The target is an SCP2 domain-containing protein from Alcaligenaceae.

Target sequence: MEPQAMPARDMSGAQLAQRFCSRALSFSRPRLVNMDMLLRFGAHPVLVRIRDGRVASAETPAAPLPSCDVSLQASEQAWSRFWLAVPEAGWHDIFALSKRGELSIQGNLQPLMAHLQFVKDLLAIPREAQA

Starting minibinder sequence: ESEIRDMYEAMQELLGDDEESEEAREIAKQFERYVEAAERGDPSAPEAKEAFLRAFQKFLEDLQNR

In silico complex, binder last:
């Protein structure tokens, strides 16, 4: 069966999480980034452990409230819009989403802001390819 | 460095051009103080950065609790 990219707008929280995790394990940058980041795709959590600029792990945590430095939570629809190849204005950036009330940022902003380009690049890896 | 640009862009996205609240003006003023101190090499630049980030985080937390 020829694989076709499923449009993000049709994906469940579990499918969104799987797409992110499968791509995250190969993500790295030559930067000294160390943090634990919790992402919630609707009700589906993924804990991302970043060590020395590499994603050391990206998986559903065993505990319901895992320890993390910062968390980003949004609905499936918000993530789907964010991951379109060309997102609409207001849906293209986590702070724009937060301003709209579509994404919640909790925890320690210091490491997030210190490594913001790294985080933005990481969060964009599920983004659809343009035809 | 690009950290200042990243913080500037985050501030622009969160505060927007449409919001001229007292809080938004204070955050922009604190960011300006940080940038000026950093450009001069002023030893107060790290403290100014922390003050900006604290105000930015408080604004974000308040926004999320509305």
């Amino acid at each position: 069966m020829e694989p076709q990219a499923m449009p993000a707008r049709d994906m469940s929280g579990a499918q969104l999480a799987q797409r992110f995790c499968s791509r995250a394990l190969s993500f790295s940058r030559p930067r000294l980034v160390n943090m634990d980041m919790l992402l919630r795709f609707g009700a589906h959590p993924v804990l991302v452990r970043i060590r020395d600029g590499r994603v050391a792990s990206a998986e559903t945590p065993a505990a319901p409230l895992p320890s993390c430095d910062v968390s980003l939570q949004a609905s499936e629809q918000a993530w789907s819009r964010f991951w379109l190849a060309v997102p609409e204005a207001g849906w293209h950036d986590i702070f724009a989403l937060s301003k709209r009330g579509e994404l919640s940022i909790q925890g320690n902003l210091q490491p997030l802001m210190a490594h913001l380009q790294f985080v933005k690049d990481l969060l964009a890896i599920p983004r659809e390819a343009q035809a | 460095e690009s950290e200042i640009r990243d913080m500037y862009e985050a501030m622009q996205e969160l505060l927007g051009d449409d919001e001229e609240s007292e809080e938004a003006r204070e955050i922009a003023k604190q960011f300006e103080r940080y940038v000026e101190a950093a450009e001069r090499g002023d030893p107060s630049a790290p403290e100014a950065k922390e003050a900006f980030l604290r105000a930015f985080q408080k604004f974000l937390e308040d926004l999320q609790n509305r």

All structures and binding outcomes described here were predicted by computation rather than measured.

## Mutant 1: E3R, Q57L

E3R with Q57L was flagged for a large predicted affinity loss against the starting design, which remained the reference, meaning the best design so far. Binder Q57, on helix 3, had hydrogen-bonded to the backbone of target G107 and rested against target L109; binder E3, on helix 1, had only grazed target M113 and A114. Leucine cannot make that hydrogen bond, but the mutant could not be placed reliably, leaving the cause uncertain.

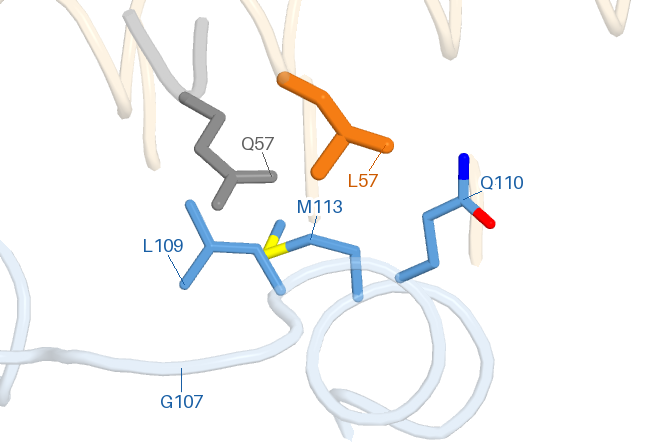
Q57L beside target G107, L109, Q110 and M113, with the old side chain gray, the new one orange and target residues blue. These views use one predicted model apiece and draw its polar contacts as dashes; some don't hold up in repeat predictions, and the text doesn't count them.

## Mutant 2: E3K, L60I

For E3K with L60I, the predicted outcome was a large loss of affinity. Binder K3 only brushed target A114. On helix 3, I60 kept leucine's contacts with target I105 and L109 and added target F95, so the contacts did not explain the loss.

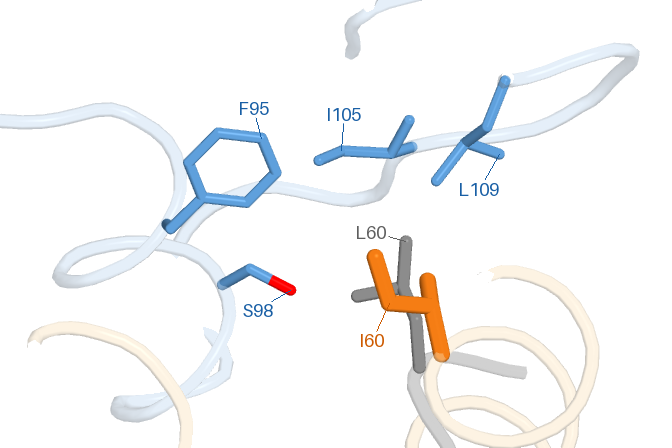
L60I among target F95, S98, I105 and L109.

## Mutant 3: L15Q, Q57K

With L15Q and Q57K, modelled binding got much worse. Binder L15, on helix 1, had scarcely reached target K99, whereas binder Q57 had bonded to the target backbone. A longer, charged lysine may have suited that site poorly, but no trustworthy complex emerged to show it.

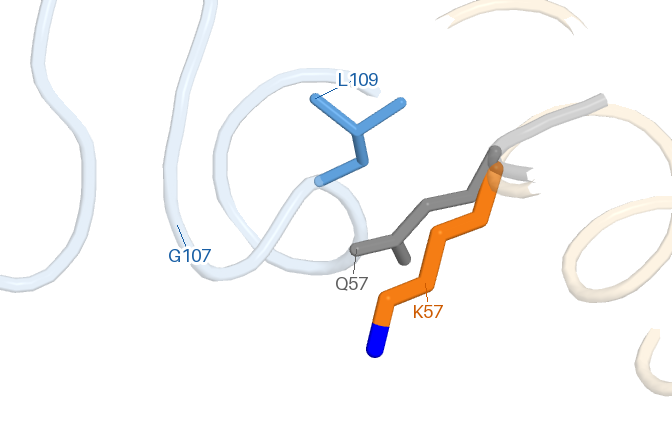
Q57K near target G107 and L109, with the mutant laid onto the earlier design's pose.

## Mutant 4: E13N, I27L

The E13N and I27L mutations enhanced predicted affinity. On helix 1, E13 had hydrogen-bonded to target H92 but held its negative charge near target D93, also negative. Neutral N13 hydrogen-bonded to that aspartate instead, still lying against target F95 and A96, and binder E9 gained a salt bridge to target K120.

Relief of charge repulsion is a plausible explanation, although I27L, on helix 2 and without steady target contact, was not tested separately. Both mutations entered the new reference.

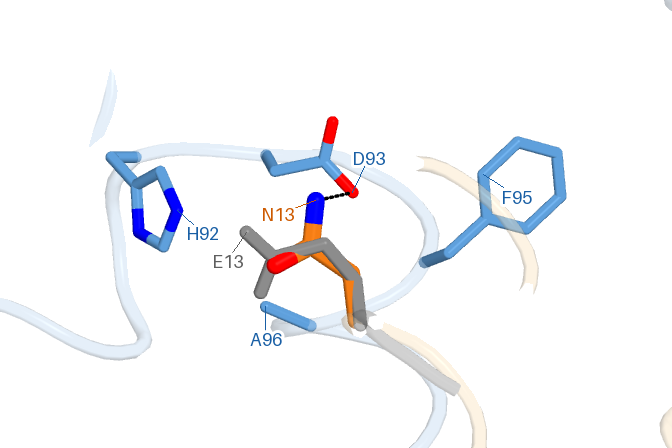
E13N beside target H92, D93, F95 and A96.

## Mutant 5: D6A, L15F

The prediction was that D6A with L15F weakened binding. On helix 1, A6 settled against target L116, which aspartate had only skimmed, while F15 had no lasting target contact. Binder D18 lost its salt bridge to target K99, perhaps outweighing a new hydrogen bond from binder Q64 to target S98.

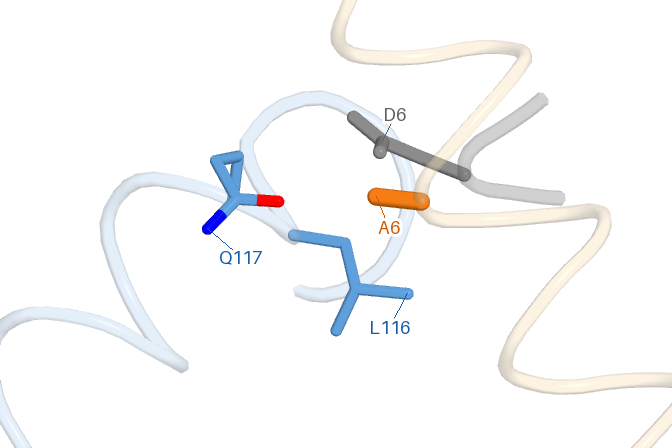
D6A near target L116 and Q117.

## Mutant 6: E1S, K49F

E1S with K49F was flagged for a predicted affinity gain. Neither original residue had steadily touched the target, and neither did the terminal S1. On helix 3, however, F49 lay against target M113 and A114, and binder F52 also reached that methionine. Binder E3 gained a salt bridge to target R31.

Covering more nonpolar surface probably helped offset lost contacts, including the bond from binder Q57 to target G107. This mutant became the reference.

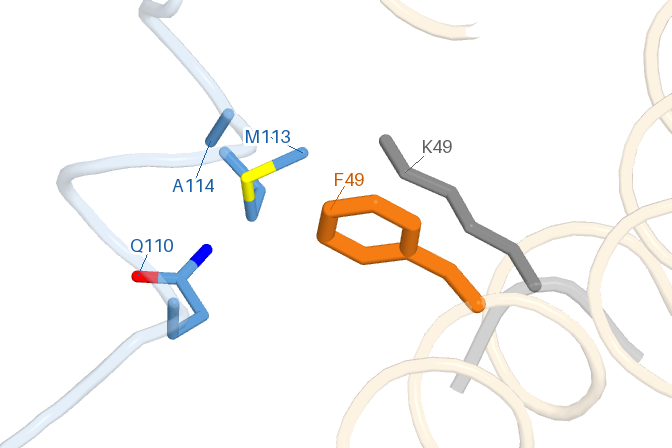
K49F beside target Q110, M113 and A114.

## Mutant 7: N13Q, L14W

For N13Q with L14W, the computed result was a steep loss of affinity. Binder W14 pressed against target F95 and K99 and bonded to the former's backbone, where leucine had made only glancing contact. But binder Q13, one carbon longer than asparagine, lost the hydrogen bond to target D93 and its close packing. The added bulk may have disturbed the fit of helix 1.

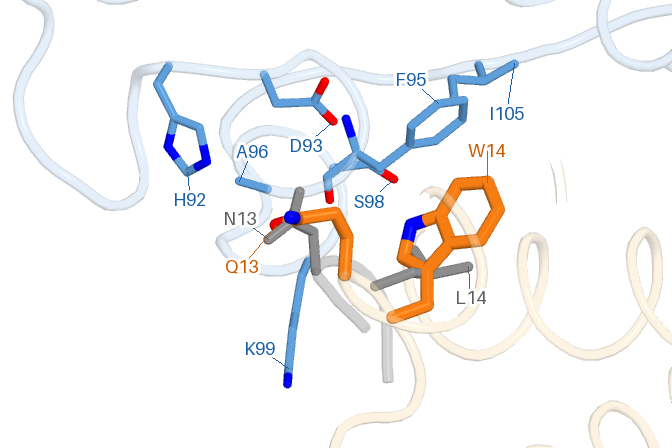
N13Q and L14W among target residues including D93, F95, A96 and K99.

## Mutant 8: N13G, L14F

When it came to N13G with L14F, predicted binding got far worse. Binder F14 nestled against target F95, S98 and K99, and both mutated positions bonded through their backbones to that lysine. Glycine, however, gave up asparagine's contacts with target D93, F95 and A96 and tends to destabilize helices; either effect could have contributed.

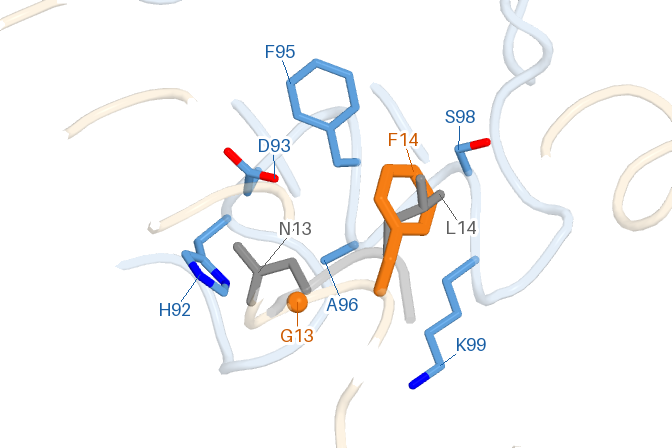
N13G and L14F among target residues including D93, F95, S98 and K99.

## Mutant 9: E9Q, F52I

The E9Q and F52I mutations sharply reduced predicted affinity. Glutamine removed the charge behind the salt bridge from helix 1 to target K120, and isoleucine replaced a helix 3 ring that had touched target M113. Without a dependable model of the complex, neither could be singled out.

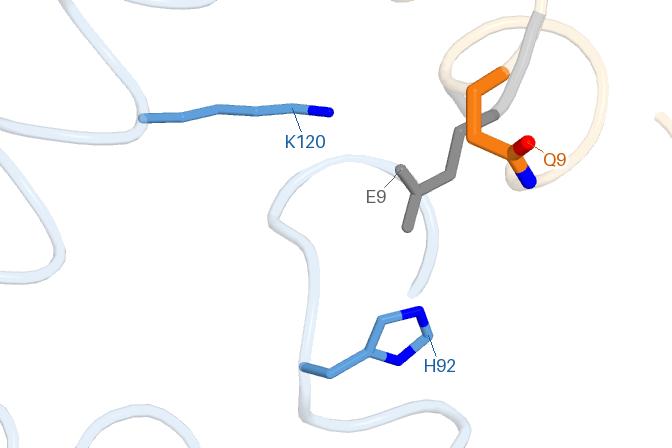
E9Q near target H92 and K120.

## Mutant 10: F52S, L53M

F52S with L53M was expected to weaken binding greatly. Small, polar S52 lost contact with target M113, as did binder F49. Binder M53 retained leucine's contacts with target Q110 and M113 but not L109. Thinner hydrophobic packing along helix 3 probably outweighed the hydrogen bonds gained elsewhere.

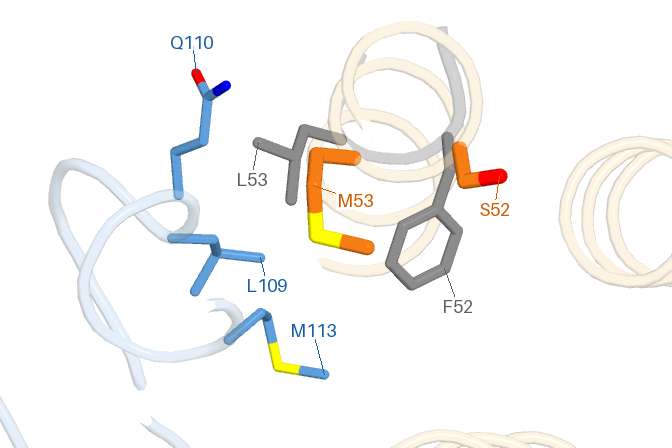
L53M and F52S beside target L109, Q110 and M113.

## Mutant 11: S2E, L53V

S2E with L53V registered a computed affinity gain. Binder position 2, early in helix 1, brushed target Q117 before and after, while the smaller V53 preserved contacts with target L109, Q110 and M113.

Elsewhere, binder M7 reached target L116, and the backbones of binder L15 and E50 bonded to target K99 and Q110, respectively, though the salt bridges to target R31 and K120 disappeared. Valine may have let the helices settle differently. Both mutations were carried into the reference.

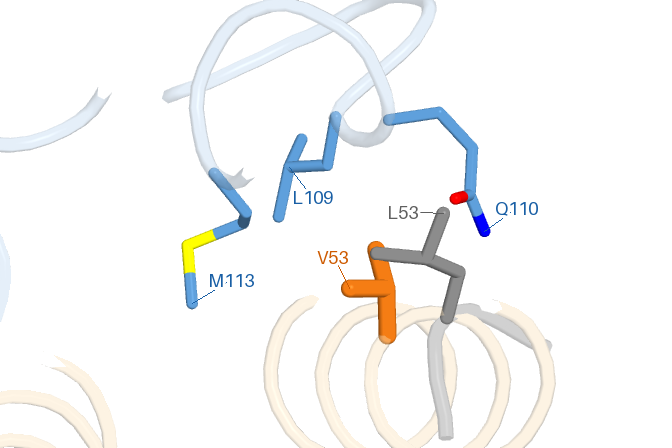
L53V beside target L109, Q110 and M113.

## Mutant 12: M7N, A10G

For M7N with A10G, the predicted outcome was a loss of affinity. On helix 1, M7 had covered target M113 and L116, whereas N7 made a backbone hydrogen bond to target K120. Binder G10, lacking alanine's methyl group, scarcely reached target F95, and binder N13 lost its bond to target D93. New contacts from binder Y8 suggested that the helix had shifted.

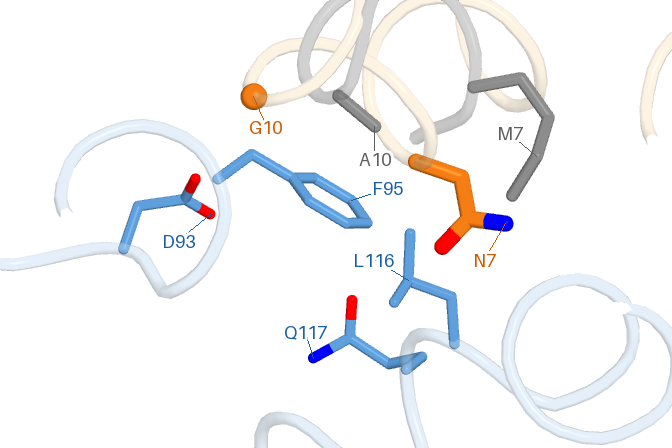
M7N and A10G near target D93, F95, L116 and Q117, with the old binder laid onto the new pose.

## Mutant 13: E50R, L63V

With E50R and L63V, both on helix 3, modelled binding stayed about where it was, and the reference was retained. Binder R50 kept the packing and backbone hydrogen bond with target Q110, and V63 still touched target K99. A backbone bond needs no particular side chain, which may explain why charge reversal was tolerated.

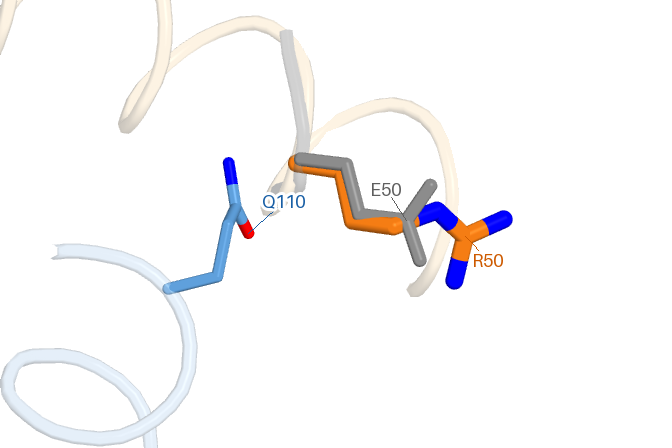
E50R beside target Q110.

## Mutant 14: N13T, L60F

The N13T and L60F mutations greatly reduced predicted affinity. Binder T13 still lay against target F95 and A96 but lost the bond to target D93. The larger F60 added target F95 and S98 to leucine's contacts, yet the backbone bonds from binder L15 and E50 vanished. Extra packing apparently did not compensate for the rearranged polar contacts.

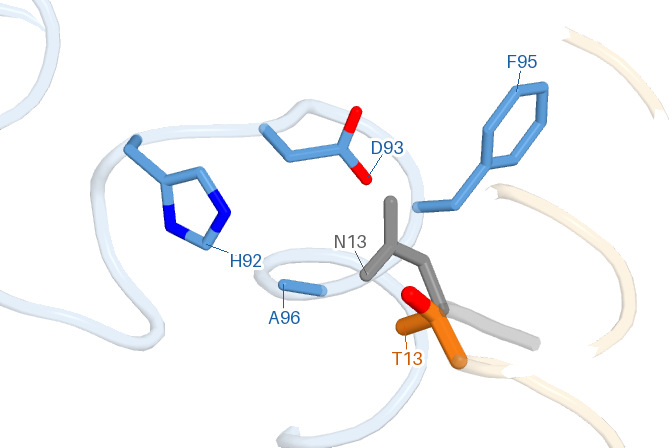
N13T beside target H92, D93, F95 and A96.

## Mutant 15: L14W, Q57K

The prediction was that L14W with Q57K weakened binding severely. Binder W14 stayed against target F95 and added a bond to its backbone. Binder K57 kept the bond to target G107 but lost both packing and a backbone bond with target L109. Each mutation had appeared in an earlier losing pair, though neither was tested alone.

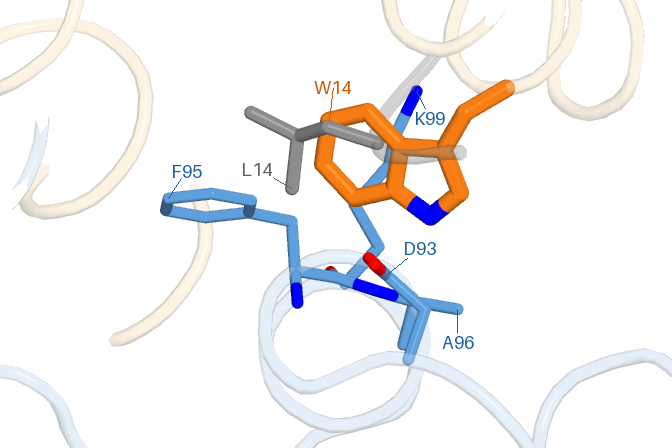
L14W near target D93, F95, A96 and K99, with the old binder laid onto the new pose.

## Mutant 16: E2D, E50S

E2D with E50S was flagged as roughly neutral for predicted affinity, and the reference stood. Binder D2 lost only a faint contact with target Q117. Binder S50 kept the backbone bond to target Q110 and traded packing for a side-chain hydrogen bond, apparently an even exchange.

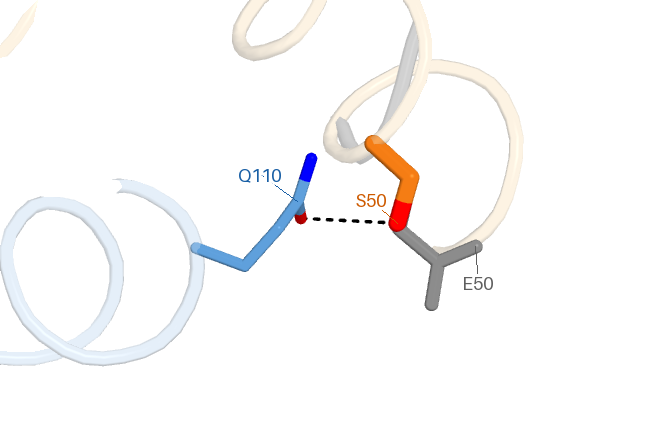
E50S beside target Q110.

## What the target favors

The best design was mutant 11, carrying E1S, S2E, E13N, I27L, K49F and L53V. It was predicted to bind far better than the start, with a confidently modelled interface.

Final sequence: SEEIRDMYEAMQNLLGDDEESEEARELAKQFERYVEAAERGDPSAPEAFEAFVRAFQKFLEDLQNR

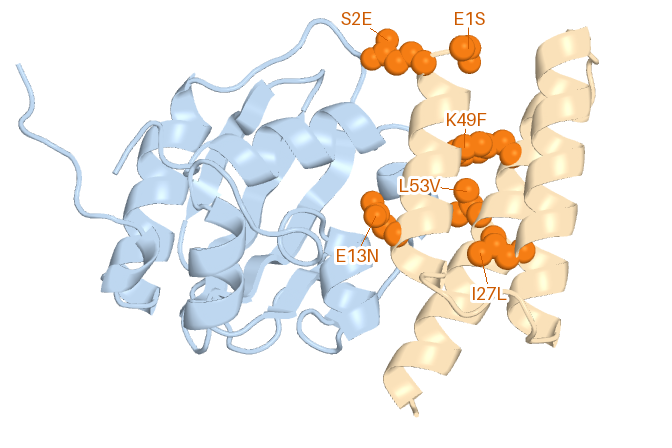
The final complex, with the target pale blue, the binder pale orange and side chains differing from the start as orange spheres.

The predictions favor a hydrophobic face on two helices: binder M7, A10 and L14 against target F95, M113 and L116, and binder F49, V53, F56 and L60 across target F95, I105, L109, M113 and A114. Neutral amides supply hydrogen bonds around it, from binder N13 to target D93 and from binder Q57 and Q64 to the target backbone. Binder position 50 accepted varied polar side chains, and position 63 accepted valine.

Because mutations came in pairs, the cautions are tentative. The predictions argue against negative charge beside target D93 and, on the binder, against replacing N13, Q57 or L60, placing an aromatic ring at 14 or a positive charge at 3, and trimming the nonpolar side chains at 7, 10 and 52.